The target is a C40 family peptidase from Limnohabitans radicicola.

Target sequence: MKVTADDVVRTARSWLGTPYHHQGRLKGVGVDCAGLLVGVAQELGLSDFDVMGYTMRPDGESLRRHCDMQMKSITREELAAGDVLLFTFDAHPGHLGILSTPEHLIHAYLPRRKVVEHGMDAWWWAQAAGFYRFPGVH

Starting nanobody, numbered sequentially along the chain: EVQLQASGGGLVQAGGSLRLSCAASRSISDFPVFGWYRQAPGKQRELVASISRKDVTYYPDSVKGRFAISRDNAENTVYLQMNSLKPEDTAVYYCNTQLSPDEHFWGQGTQVTVSS

Predicted complex (target, then binder):
Amino acid sequence: MKVTADDVVRTARSWLGTPYHHQGRLKGVGVDCAGLLVGVAQELGLSDFDVMGYTMRPDGESLRRHCDMQMKSITREELAAGDVLLFTFDAHPGHLGILSTPEHLIHAYLPRRKVVEHGMDAWWWAQAAGFYRFPGVH
Amino acid sequence: EVQLQASGGGLVQAGGSLRLSCAASRSISDFPVFGWYRQAPGKQRELVASISRKDVTYYPDSVKGRFAISRDNAENTVYLQMNSLKPEDTAVYYCNTQLSPDEHFWGQGTQVTVSS
Repeated sequence: MKVTADDVVRTARSWLGTPYHHQGRLKGVGVDCAGLLVGVAQELGLSDFDVMGYTMRPDGESLRRHCDMQMKSITREELAAGDVLLFTFDAHPGHLGILSTPEHLIHAYLPRRKVVEHGMDAWWWAQAAGFYRFPGVH
Repeated sequence: EVQLQASGGGLVQAGGSLRLSCAASRSISDFPVFGWYRQAPGKQRELVASISRKDVTYYPDSVKGRFAISRDNAENTVYLQMNSLKPEDTAVYYCNTQLSPDEHFWGQGTQVTVSS
């Protein structure tokens, strides 16, 4: 059965409040930025993700390589709710999130210690370095 | 610490243009990003343009193609060129910079009014 962008957003929102844990993958218990993407994909049956050993060290090039291998790279113009943003901070590792509206982000965010949803501001758009769509989403 | 001073607002007829300026009290190259936001009465403040230190820009669909953000490091000034203005663009416009997701610096707003 086809998975829609709305299905992705609804599923991502069911993770809100899940505590941040490095390499965590359990809803309500602990999750990191990559783990949220894995968890959402697994719940929706988008099992093209490698669920074993999907542990990414937070460097932007390593995250980009995994995203390139496992998702469809899209342009900023194609970006829509349900799609994935890759962020690369200047001197720091990369980060991942799911767009819940054209201008809101859901992500497991260490400074907030949990999965949160908030509006995209100038800072977050400035850090965006890659745009992706889960395979099998229509 | 940085102080931002926005200017260039005013009354303009639909289809017209305005250029907003945001003068910074220190080097704008010290900051990773600048943004222009607007807030119409009864609405939430919304981002309408941003520019990174590496000149990467963002615009929402509502203004893309009509608004252009730029910066002049020598003058410590960020600009918003607004073309093909519509009554829906009527709002108070604010410039902003951030050092981190939680560390915002806001300028005072400048009113833009677009009449039919």

All structures and binding outcomes here are computed predictions, not measurements.

What happens with L99R and H104Q in the binder's CDR3, where L99 grazes target W123 and H104 grazes target D121? This mutant is superior to the start by the score and becomes the running best. R99 hydrogen-bonds to W123 through its backbone, Q104 still only brushes D121, and binder T57 gains a backbone hydrogen bond to target R76. The loop may sit better, but neither swap can be credited alone.

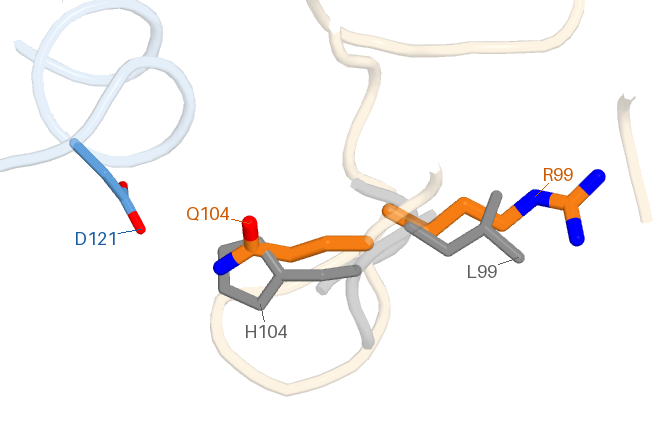
L99R and H104Q near target D121, with old side chains gray, new ones orange and target residues blue. In every panel, a dashed line is a polar contact in that particular model; the text follows the consensus of the predictions, so the two can differ.

How does the binder fare with R99L and S100T, given R99's backbone bond to target W123 and S100's light contact with it? By the score it is far inferior, and the model finds no reliable placement. The start held a pose with L99, so suspicion leans toward the branched threonine, though the combination could be responsible.

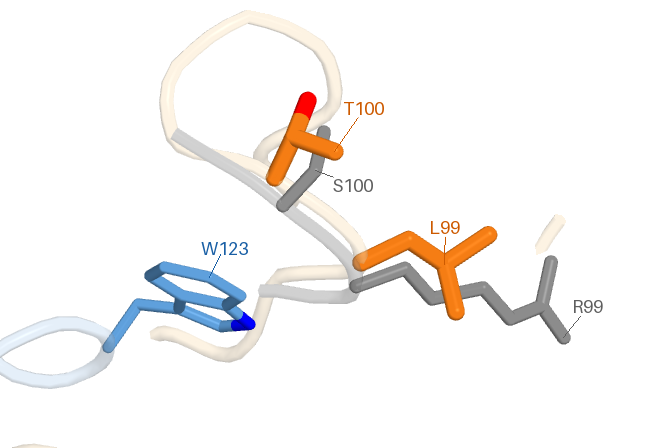
S100T and R99L laid onto the earlier design's pose, with target W123.

What does G35I do in CDR1, where the binder's glycine just reaches target A122? The result is far inferior by the score, with no dependable pose. A bulky side chain where there was none probably crowds A122 or the binder's own neighboring residues.

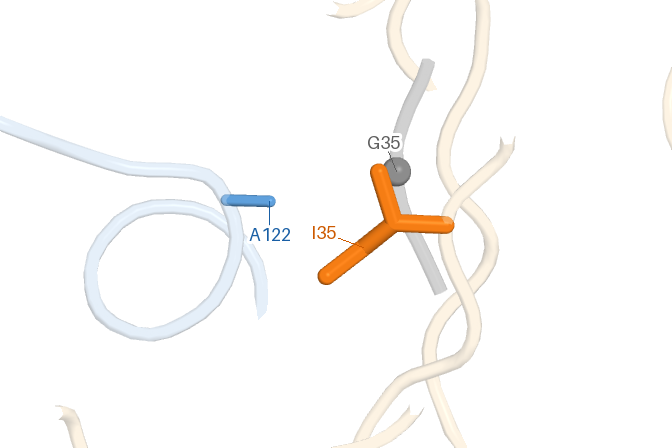
G35I beside target A122.

Next, what of T57S and Y58E in CDR2, where binder T57 makes its backbone bond to target R76 and Y58 lies against target W125? The score rates this mutant far inferior, and its position on the target is uncertain. Trading a ring for a flexible, charged side chain plausibly costs the packing against tryptophan, although T57S may contribute.

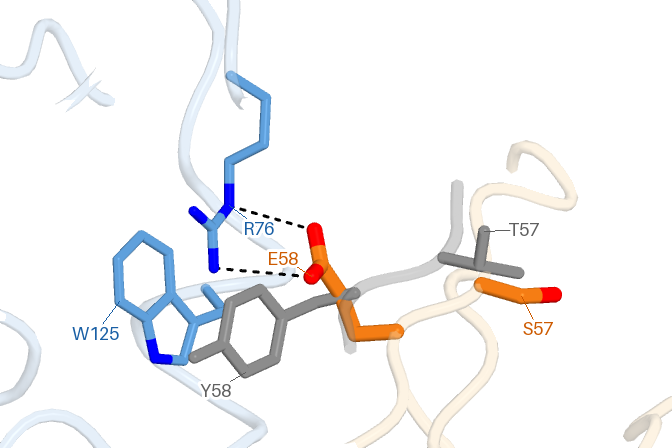
Y58E and T57S with target R76 and W125.

How do S50K, S52F and T57W play out in CDR2, where the binder's serines rest on target A122 and A126, respectively, and T57 bonds to target R76? They leave it far inferior by the score, without a credible docked arrangement. All three add bulk, which may hold the binder away from the target's helix.

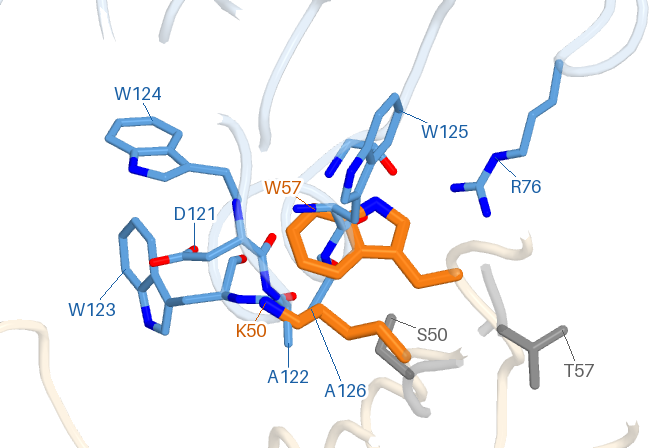
T57W and S50K laid onto the earlier design's pose, with target R76, D121 through A126, and A128.

What follows from S50G, S52V and Y58D, which replace the binder's contacts with target A122, A126 and W125, in that order? This mutant is far inferior by the score, and no clear pose emerges. Losing the ring at 58 is a possible cause, but so is reshaping the two serine positions.

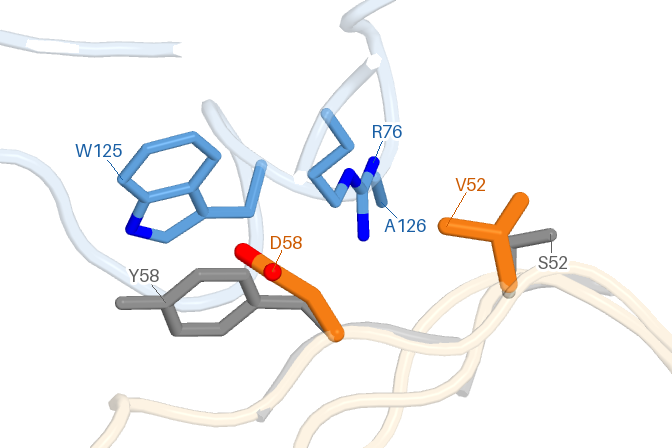
S52V and Y58D laid onto the earlier design's pose, with target R76, W125 and A126.

What is the effect of V33I, at a CDR1 valine nestled against target A122, W123 and A126? The score puts it far inferior to the running best, and the model cannot settle the complex. Isoleucine adds just one carbon, which suggests very little spare room here.

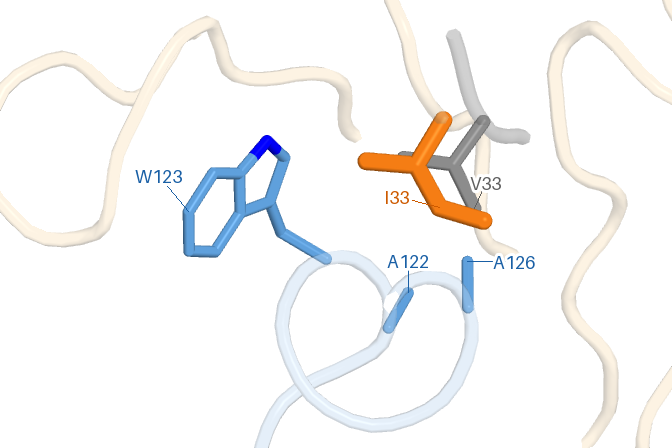
V33I with target A122, W123 and A126.

Where do S50R and T57S lead, with binder S50 touching target A122 and T57 bonded to target R76? The pair proves far inferior by the score and yields no trustworthy pose. A long arginine may not fit where serine meets alanine, though T57S has not been tested separately.

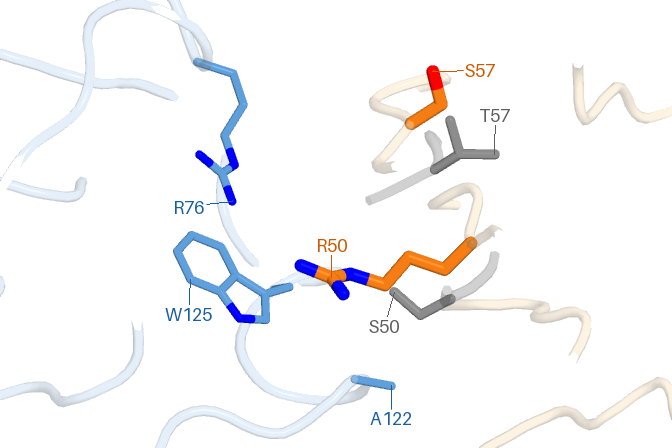
S50R and T57S with target R76, A122 and W125.

What comes of Y58H, at the binder tyrosine that leans on target W125? It is superior by the score and becomes the running best. H58 keeps the packing against W125 and hydrogen-bonds to both it and target E103, while binder T57 loses its bond to target R76. Histidine seems to suit this spot by combining a flat ring with well-placed polar nitrogens.

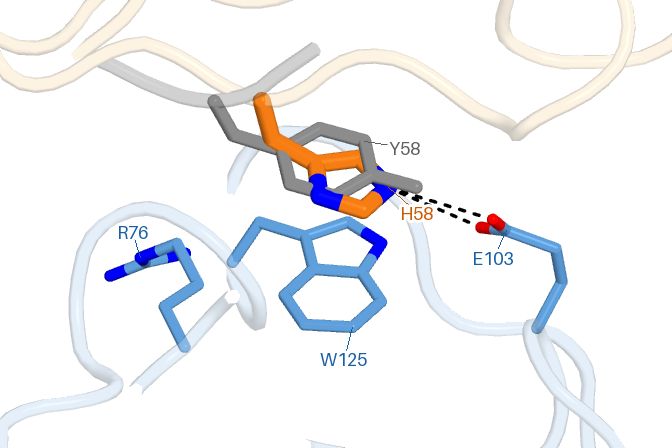
Y58H with target R76, E103 and W125.

How does the score respond to S50Y, S52L and R99M, when the binder's serines meet target A122 and A126 and R99 now only skims target W123? The mutant comes out far inferior, with no convincing placement. Crowding at the serine positions is again plausible, but R99M could share the blame.

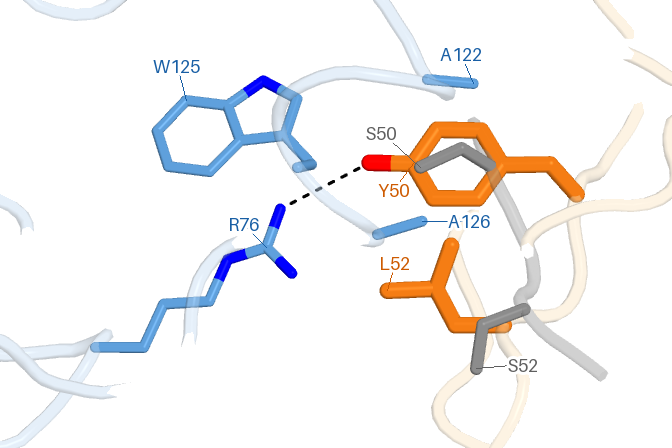
S50Y and S52L with target R76, A122, W125 and A126.

What about V33A, K54R and Q104H, where binder V33 contacts target A122, W123 and A126, K54 has no lasting partner, and Q104 brushes target D121? Together they are superior by the score, and all three enter the running best. A33 touches only A122, R54 still lacks a steady contact, H104 stays at the edge of D121, and binder L47 loses its contact with A122. The contacts do not explain the gain. Relief of crowding at 33 would fit the V33I result, but that swap is not isolated.

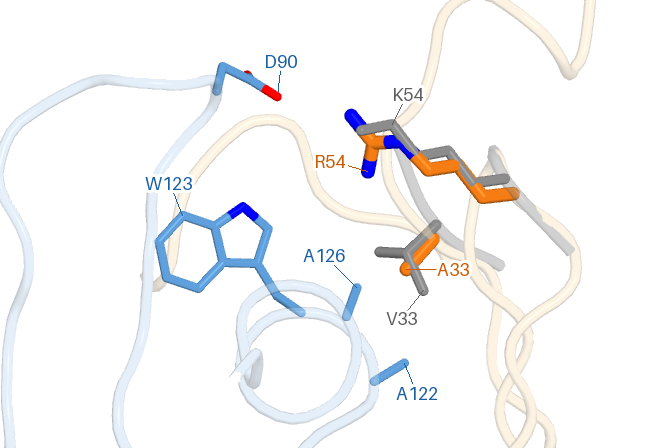
V33A and K54R with target D90, A122, W123 and A126.

What does P101L bring to CDR3, where the binder's proline sits against target W123? By the score, the mutant is far inferior. L101 reaches target Y109 and P111 as well as W123, but binder Q98 loses its hydrogen bonds to target D121 and the W123 backbone. The leucine probably shifts the loop, gaining nonpolar contact at the expense of more valuable polar anchors.

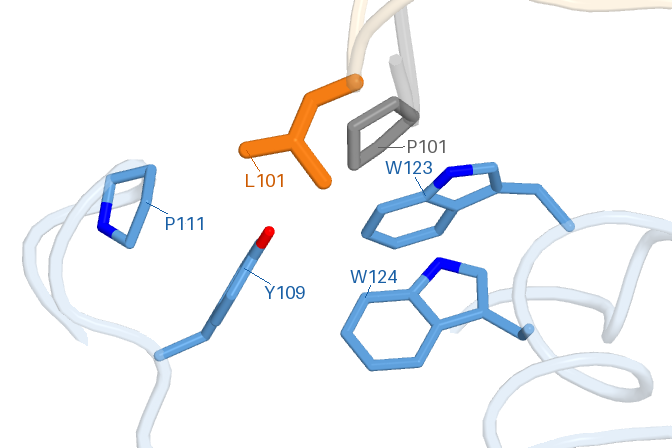
P101L with target Y109, P111, W123 and W124.

And how do S100G and P101A compare, given binder S100's faint contact with target W123 and P101's firmer one? They are inferior by the score. G100 still grazes W123, and A101 contacts both W123 and target W124, so lost contact is not the explanation. Both swaps loosen the backbone, and proline may be helping to hold the loop's shape.

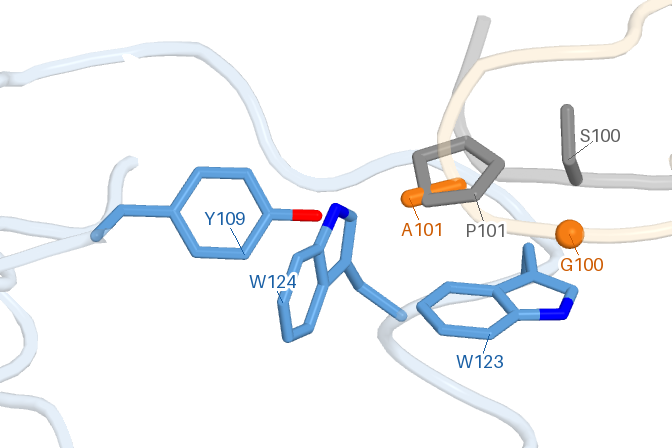
P101A and S100G with target Y109, W123 and W124.

What happens with H58Y, when binder H58 both touches and hydrogen-bonds to target E103 and W125? The mutant is far inferior by the score. Y58 lies against target R76 and W125 but makes neither hydrogen bond, while binder P32 picks up target W123 and binder L47 regains target A122. The extra packing apparently cannot replace histidine's polar contacts, in line with the earlier Y58H comparison.

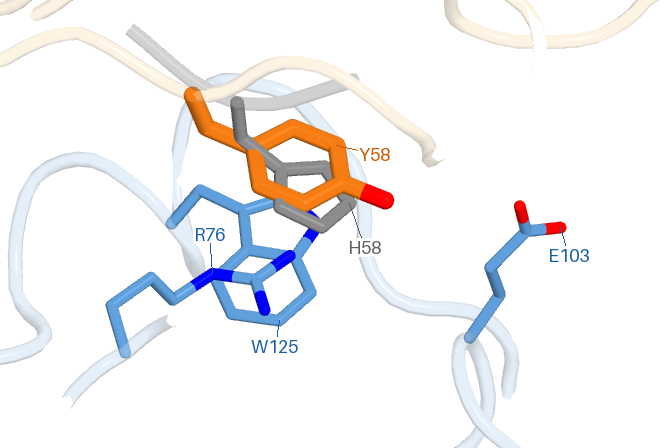
H58Y with target R76, E103 and W125.

How does H58Y combine with R99L, replacing the binder histidine bonded to target E103 and W125 and the arginine that lightly touches target W123? This mutant is far inferior by the score and has no reliable pose. H58Y alone retained one, so R99 may support the binder in a way its slight contact does not reveal.

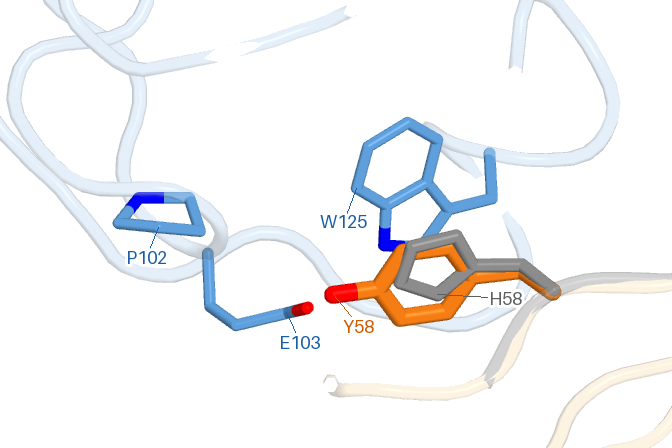
H58Y laid onto the earlier design's pose, with target P102, E103 and W125.

The best design overall carries V33A, K54R, Y58H and L99R, with position 104 back at its original histidine. It is far superior to the start by the score, and its interface is predicted with confidence.

Final sequence: EVQLQASGGGLVQAGGSLRLSCAASRSISDFPAFGWYRQAPGKQRELVASISRRDVTHYPDSVKGRFAISRDNAENTVYLQMNSLKPEDTAVYYCNTQRSPDEHFWGQGTQVTVSS

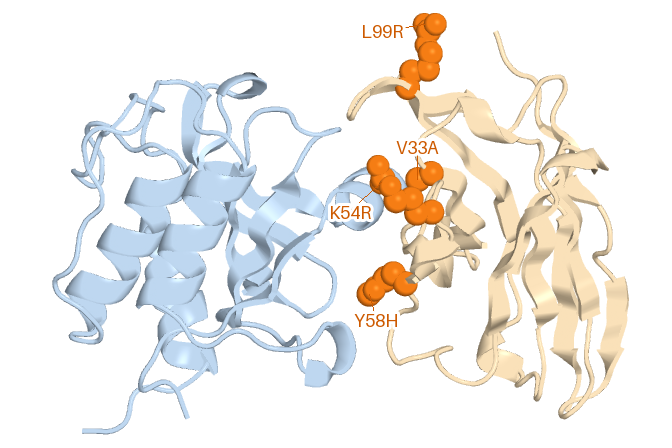
The whole final complex, with the target pale blue, the binder pale orange and side chains that differ from the start as orange spheres.

The predictions favor a binder that fits closely around target D121 and the helix from A122 to A126. Small side chains suit the target's two alanines: binder A33 and S50 meet A122, S52 meets A126, and G35 leaves room nearby. At binder position 58, histidine is preferred, lying against target W125 and E103 and hydrogen-bonding to both. From the framework, Y37 bonds to the backbone of target A122, L47 contacts target D121, and P60 contacts target E103.

In CDR3, the modelled interface rests on Q98 bonding to target D121 and the W123 backbone, P101 lying against W123, and D102 forming a salt bridge with target R112. Arginine at 99 appears worth keeping, although it was never changed alone.

The predictions argue against added bulk at binder positions 33 and 35, replacing P101, and any swap that costs the hydrogen bonds of Q98 or H58. Changes to S50, S52, T57 or S100 and acidic residues at 58 also fare poorly, though only combinations were tested. More contact does not by itself improve predicted binding here, and a close fit that preserves the polar anchors seems to matter more.